# Nanobody mutations against a Bacteroides fragilis RNA polymerase alpha domain protein

The target is the DNA-directed RNA polymerase subunit alpha C-terminal domain-containing protein of Bacteroides fragilis.

Target sequence: MTLEQADEDIPWLTVKLLSLNLLTELNLETRIKNCLRTLGIITVEDLLRYIKRGGGMRCLSGSRNFGAKSCKTLILELEKIGVMDSDGDSQLFKYIE

Starting nanobody, numbered sequentially: QVQLVESGGGLVQAGGSLRLSCAASGSISSFNIMGWYRQAPGKERELVAAILSGGSTFYADSVKGRFTISRDNAKNTVYLQMNSLKPEDTAVYYCNFDRVSLLSGSLGSTDYWGKGTPVTVSS

Modelled complex:
């Protein structure tokens, strides 16, 4: 069962992207994964919710273990899979409450 | 191989309620999306509701406010509470568990389907 089987009410690509597990699917350092895990961030959905509620990607860089370089690394990996642009923005934010 | 068994369907009067259950034969922790679809005679199968591993839920417009999807990871079971049922809700309801991952940078998925549980809503 694939993306082609759903009615148009729910955008399947969006749902599948939001569901992805960042900790298993992205090539991230263990330190970065542990920081995300501590913040309760496991999936793309978790990350985008955290960013939206925190007023932007920079809310992550306030952590001692998650500086500006870690933010750039995370944005790069998310850009590779079509979740974010190079500025850290995403069309998926409109599906996050 | 994970097997999914739906239950809880049947005949109900309009305005009534039913609770569907989908029990998996093994752990559901590896699935990213768990959901319910339905297919009425002569129509294509449509998504009714989905719950993501992160907890977000999505509903078809036709069921919003009436249906609620939930899960119990300890029981490896997903539920669909259907309230204020209408004759147009008549269909065979299928559960679907989807394991979504990346393969060489592209989205891939492996999904499993139940055999379906019929729901008939009489006027």
């Amino acid at each position: 069962m694939t993306l082609e089987q759903a009615d148009e009410d729910i955008p399947w690509l969006t749902v599948k992207l939001l569901s992805l597990n960042l900790l298993t699917e992205l090539n991230l350092e263990t330190r970065i994964k542990n920081c995300l895990r501590t913040l309760g961030i496991i999936t793309v959905e978790d990350l985008l919710r955290y960013i939206k509620r925190g007023g932007g990607m920079r809310c992550l860089s306030g952590s001692r273990n998650f500086g500006a370089k870690s933010c750039k690394t995370l944005i790069l990996e998310l850009e590779k899979i079509g979740v974010m642009d190079s500025d850290g923005d995403s069309q998926l934010f409109k599906y996050i409450e | 191989q994970v097997q999914l068994v739906e239950s809880g369907g049947g005949l109900v009067q309009a305005g009534g309620s039913l609770r569907l259950s989908c029990a998996a034969s093994g752990s559901i922790s590896s699935f990213n999306i768990m959901g319910w679809y339905r297919q009425a005679p002569g129509k294509e199968r449509e998504l009714v509701a989905a719950i993501l591993s992160g907890g977000s839920t999505f509903y078809a417009d036709s069921v919003k406010g009436r249906f609620t999807i939930s899960r119990d990871n300890a029981k490896n079971t997903v539920y669909l509470q259907m309230n204020s049922l209408k004759p147009e809700d008549t269909a065979v309801y299928y559960c679907n568990f989807d394991r979504v991952s990346l393969l060489s940078g592209s989205l891939g998925s492996t999904d499993y389907w139940g055999k379906g549980t019929p729901v008939t809503v009489s006027s």

All structures and binding effects here are computed predictions, not experimental measurements.

## S101→Y

S101, in the binder's CDR3, only grazes target L20 and E25. With tyrosine, computed binding goes up sharply, making this candidate the running best. Y101 touches the same residues just as lightly, so the contacts do not explain the gain.

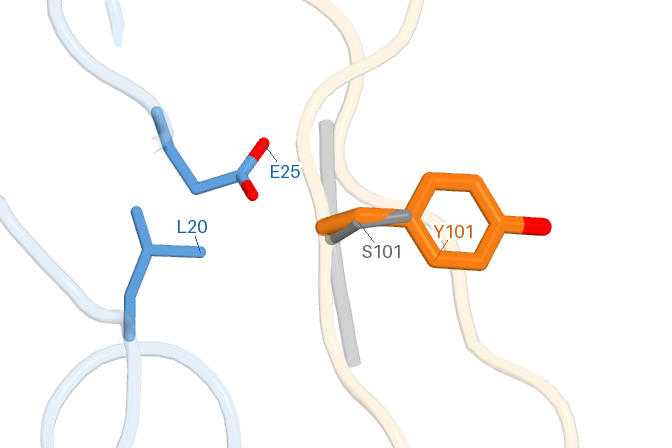
S101→Y beside target L20 and E25, with the old side chain gray, the new one orange and target residues blue. Dashes in these pictures mark polar contacts in a single prediction; the text goes by what most predictions agree on, which may be fewer bonds.

## F31→W, D98→E, S104→G

Binder D98 in CDR3 brushes target K16, while F31 in CDR1 and S104 in CDR3 have no lasting contact. The candidate ranks better and becomes the running best. E98 forms a salt bridge with K16, and W31 and G104 stay uninvolved. Glutamate's longer reach is a plausible cause, though it is not tested alone.

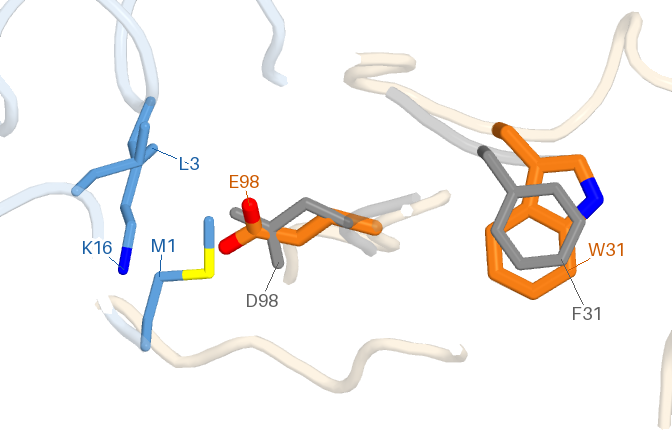
D98→E and F31→W with target M1, L3 and K16.

## L52→R, F58→W, Y59→F, Y101→E

In the binder's CDR2, L52 packs against target V15, L18 and S19, F58 meets I10 and V15, and Y59 skims D9 and I10. Y101 grazes L20 and E25. This candidate is predicted to bind far worse and is dropped. The pose shifts, with R52 forming a salt bridge to target E45 and W58 moving to E4. The new charge pair probably cannot offset the lost hydrophobic packing.

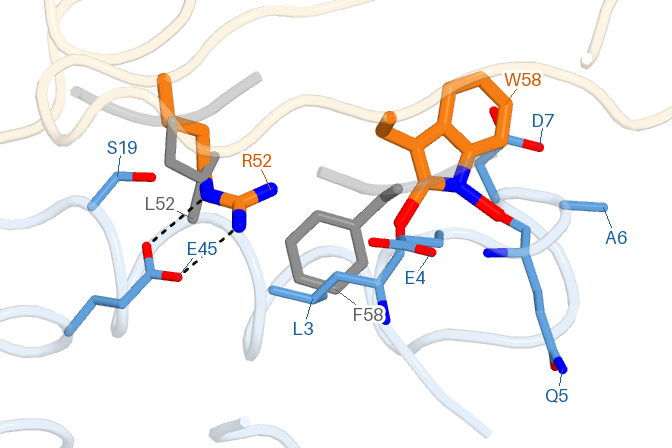
L52→R and F58→W with target E4, S19 and E45.

## F58→G

The binder's F58 ring rests on target I10 and V15. Without it, computed binding goes down, and phenylalanine stays. G58 merely brushes target L3, and in a shifted pose binder L47 loses I10 while L52 loses L18 and S19. The ring appears to help seat its neighbors.

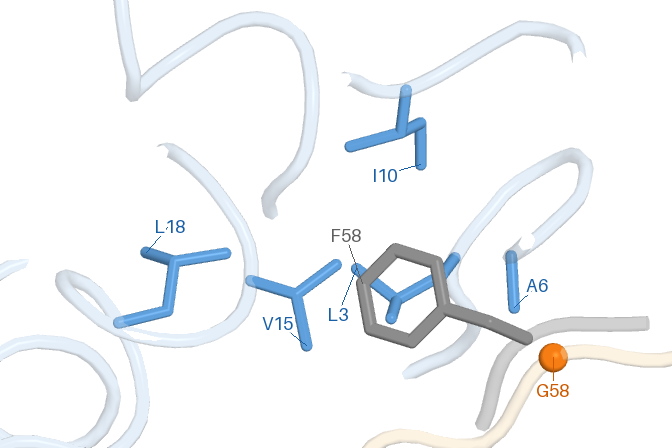
F58→G with target L3, I10, V15 and L18.

## G55→I, N96→L, Y101→V

Binder G55 (CDR2) lightly touches target E45, N96 (CDR3) brushes M1, and Y101 grazes L20 and E25. The candidate ranks far worse and is set aside. I55 skims target E45 and R49, L96 holds no contact, and V101 packs against E25. These modest changes do not account for so large a fall.

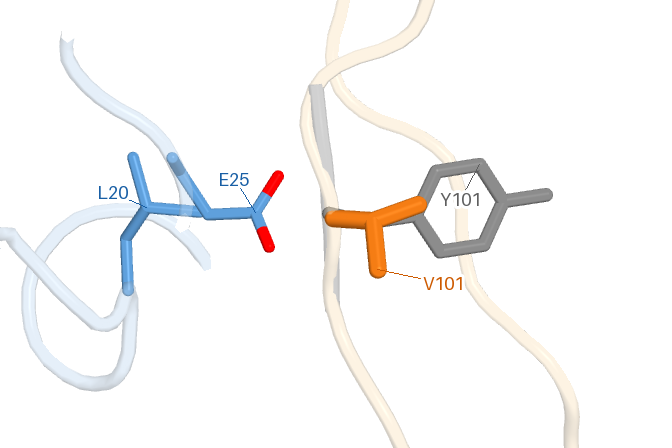
Y101→V beside target L20 and E25.

## G54→D, E98→G, V100→L, Y101→R

The backbone of binder G54 in CDR2 hydrogen-bonds to target R49. In CDR3, E98 pairs with K16, V100 packs against that lysine, and Y101 grazes L20 and E25. Computed binding drops steeply, so none is kept. No reliable pose emerges. Removing the salt bridge and placing aspartate near acidic target E45 and D46 could both contribute.

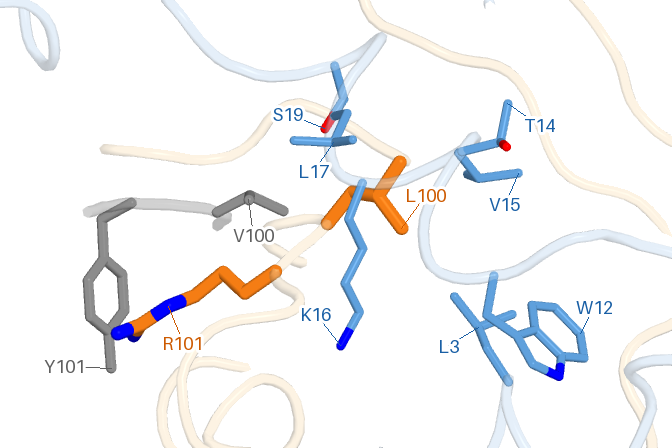
V100→L and Y101→R laid onto the earlier pose, with target V15, K16, L17 and S19.

## S30→N

Binder S30 in CDR1 has no persistent target contact. The candidate ranks about the same, and serine is retained. N30 also stays clear of the target, which likely explains the indifference.

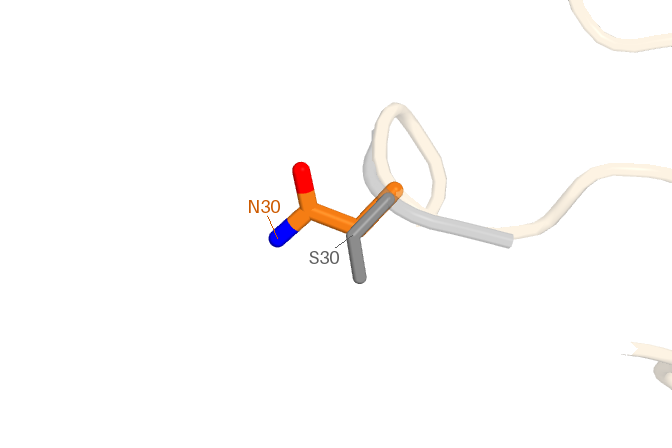
S30→N, with no target residue near enough to draw.

## T57→A

Binder T57 lies in CDR2 without engaging the target. Computed binding is essentially unchanged, and the running best stands. A57 makes no contact either. Binder D61 no longer sits close to the like-charged target D9, with no evident benefit.

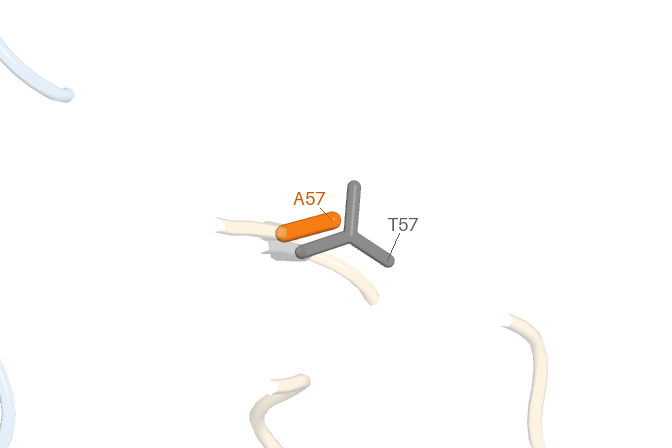
T57→A, with no target residue within drawing range.

## S56→Y, E98→W, L102→R

Binder S56 in CDR2 hydrogen-bonds to target E45, and E98 pairs with K16. L102 in CDR3 packs against L20, E25 and I81, its backbone also bonding to E25. The candidate is predicted to bind far worse and is discarded. It has no dependable pose, perhaps because bulky residues replace polar partners while a charge enters a largely hydrophobic patch.

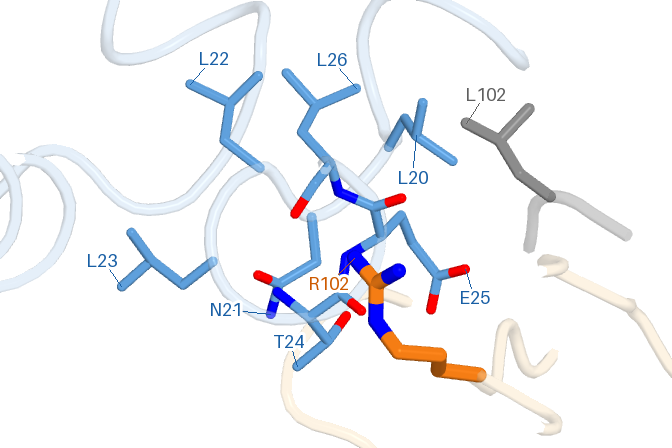
L102→R laid onto the earlier pose, with target L20 through L26.

## G54→N

Binder G54 bonds to target R49 through its backbone. Asparagine leaves computed binding about level and is not adopted. N54 hydrogen-bonds to target E45 and D46, but the pose shifts, costing binder S56 its backbone bond to E45 and weakening the packing of L47 and L52. Gains and losses seem to cancel.

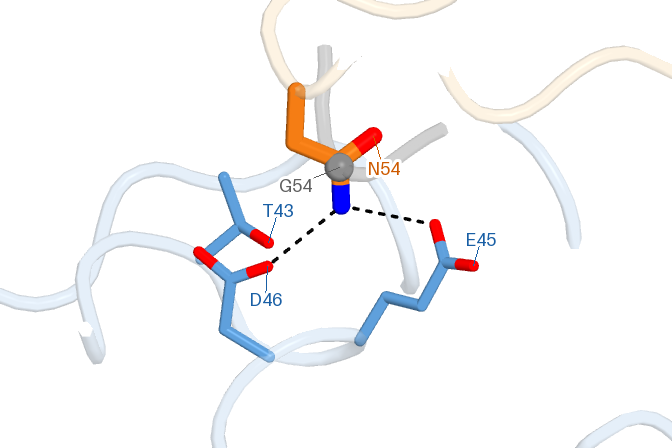
G54→N with target T43, E45 and D46.

## S53→T, G54→Y, Y101→G

Binder S53 in CDR2 brushes target S19 and T43, G54 bonds to R49, and Y101 grazes L20 and E25. Ranking far worse, this candidate is dropped. Y54 packs against target I42 and T43, T53 loses contact, and the backbone bonds from positions 54 and 56 disappear. A disturbed CDR2, the missing ring at 101, or both may be responsible.

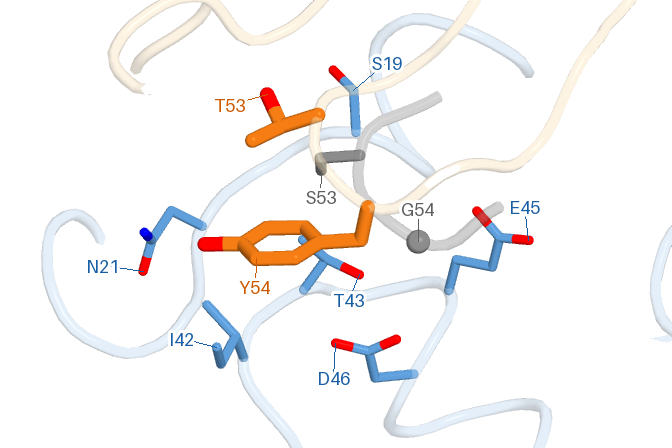
G54→Y and S53→T with target S19, I42, T43 and E45.

## N32→D, I33→L, Y59→F

In the binder's CDR1, N32 hydrogen-bonds to the backbone of target S19, and I33 packs against V15, K16 and S19. Y59 skims D9 and I10. Computed binding goes down, leaving the running best in place. D32 loses contact, L33 keeps only V15, and F59 behaves as before. A looser hold on this target helix is the likely cost.

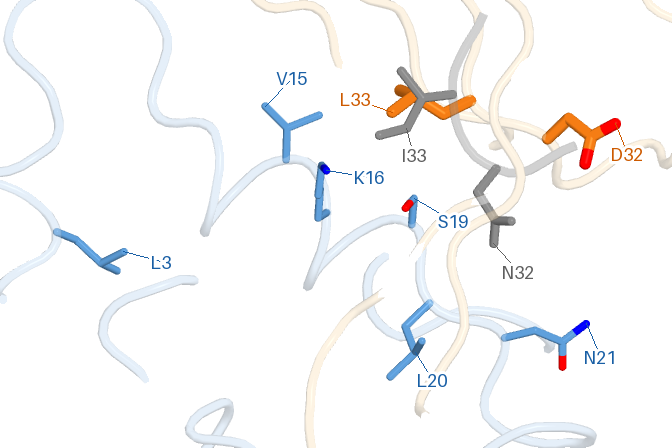
I33→L and N32→D with target V15, K16 and S19.

## G55→H, S56→T, T57→A, G108→S

Binder G55 brushes target E45, and S56 bonds to it through backbone and side chain. T57 and CDR3's G108 have no lasting contact. The candidate is predicted to bind better and becomes the running best. H55 adds a backbone bond to E45, while T56 keeps serine's bonds and also reaches R49. A57 and S108 remain uninvolved. The richer CDR2 network probably helps, although no single mutation can be credited.

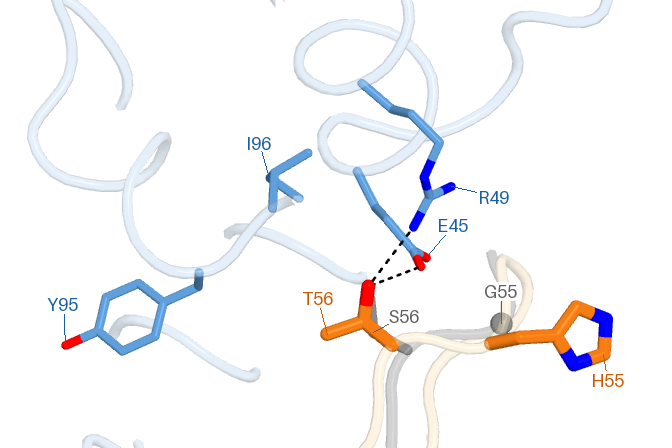
S56→T and G55→H with target E45, R49, Y95 and I96.

## Y101→F

Binder Y101 still only grazes target L20 and E25. The phenylalanine candidate ranks about the same, so tyrosine stays. F101 makes the same light contacts, suggesting that the ring matters more than its hydroxyl.

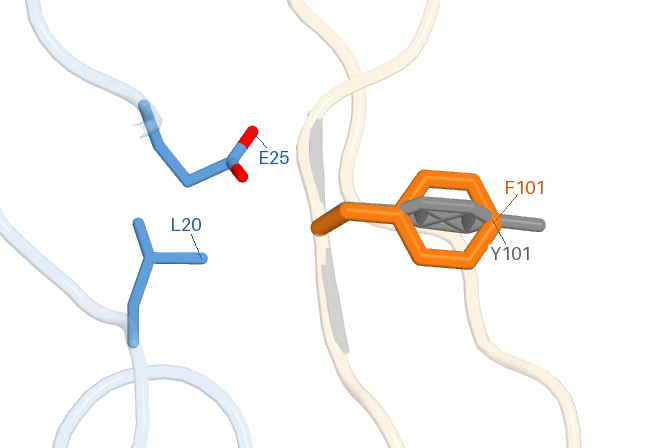
Y101→F beside target L20 and E25.

## L52→V, G54→H, Y101→M

Binder L52 now packs against target L18 and E45, G54's backbone bonds to E45 and R49, and Y101 grazes L20 and E25. The candidate ranks worse and is not kept. V52 packs against target V15, L18 and S19, but H54 loses contact, and binder H55 and T56 lose their backbone bonds to E45. That may outweigh a new bond from binder S53 to E45.

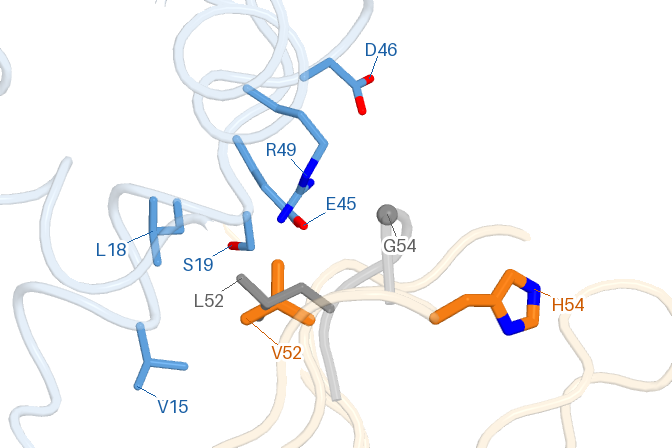
L52→V and G54→H with target V15, L18, E45 and R49.

## T56→H, E98→Y, L107→W

Binder T56 bonds to target E45 and R49, E98 pairs with K16, and L107 in CDR3 rests on L17. Computed binding falls sharply, and the running best holds. W107 spreads across target L17, L20, I81 and V83, and Y98 packs against W12 and K16. H56 still bonds to E45, but the salt bridge and CDR2's backbone bonds to E45 are gone. Extra packing apparently cannot replace them.

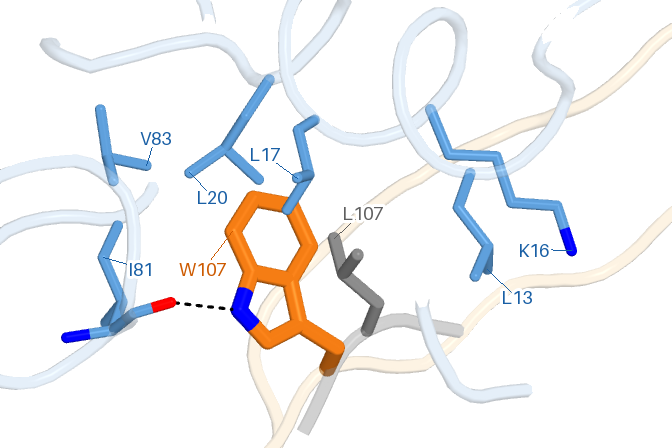
L107→W with target L17, L20, I81 and V83.

## L52→D, F58→I, E98→Q, L102→E

Binder L52 packs against target L18 and E45, F58 against V15, and L102 against L20, E25 and I81, while E98 pairs with K16. Predicted to bind far worse, the candidate is dropped. No trustworthy pose is found. The new acids would face target E45 and E25, so repulsion and lost packing are plausible causes, along with the missing salt bridge.

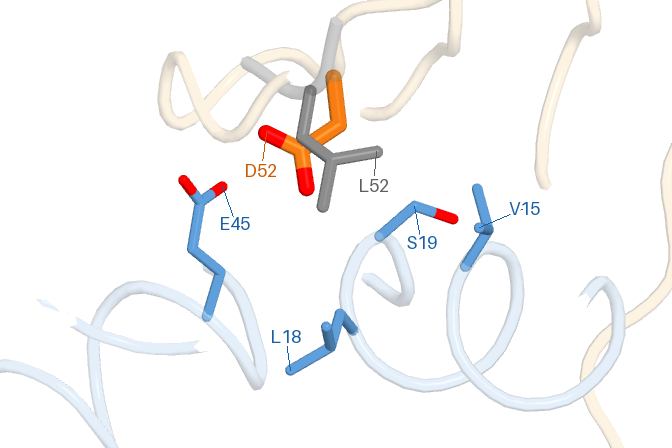
L52→D laid onto the earlier pose, with target V15, L18, S19 and E45.

## What the predictions favor

The best design carries F31→W, G55→H, S56→T, T57→A, D98→E, S101→Y, S104→G and G108→S. It ranks far better than the start, with a confidently modelled interface.

Final sequence: QVQLVESGGGLVQAGGSLRLSCAASGSISSWNIMGWYRQAPGKERELVAAILSGHTAFYADSVKGRFTISRDNAKNTVYLQMNSLKPEDTAVYYCNFERVYLLGGSLSSTDYWGKGTPVTVSS

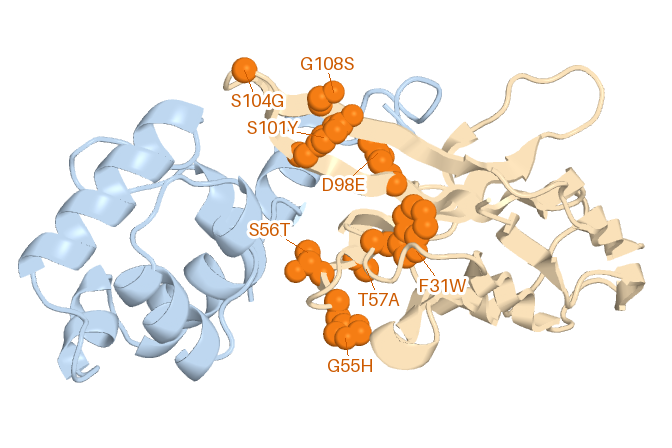
The final complex, with the target pale blue, the binder pale orange and side chains that differ from the start as orange spheres.

The predictions favor hydrophobic side chains along the target helix spanning V15 to S19, supplied by binder I33, L52, F58, V100 and L107, with L102 covering target L20 and I81. An aromatic ring at binder position 101 is also favored, though its contacts do not show why.

The polar partners are specific. Target K16 pairs with binder E98, and the S19 backbone with binder N32. Target E45 and R49 suit backbone bonds from binder positions 54 to 56, with a small hydroxyl side chain at 56. Binder positions 30 and 57 tolerate the small changes tried.

The models argue against stripping the ring from binder F58. They also disfavor charges at 52 or 102, aromatic residues at 54 or 56, and replacing E98, although these warnings all come from combined mutations.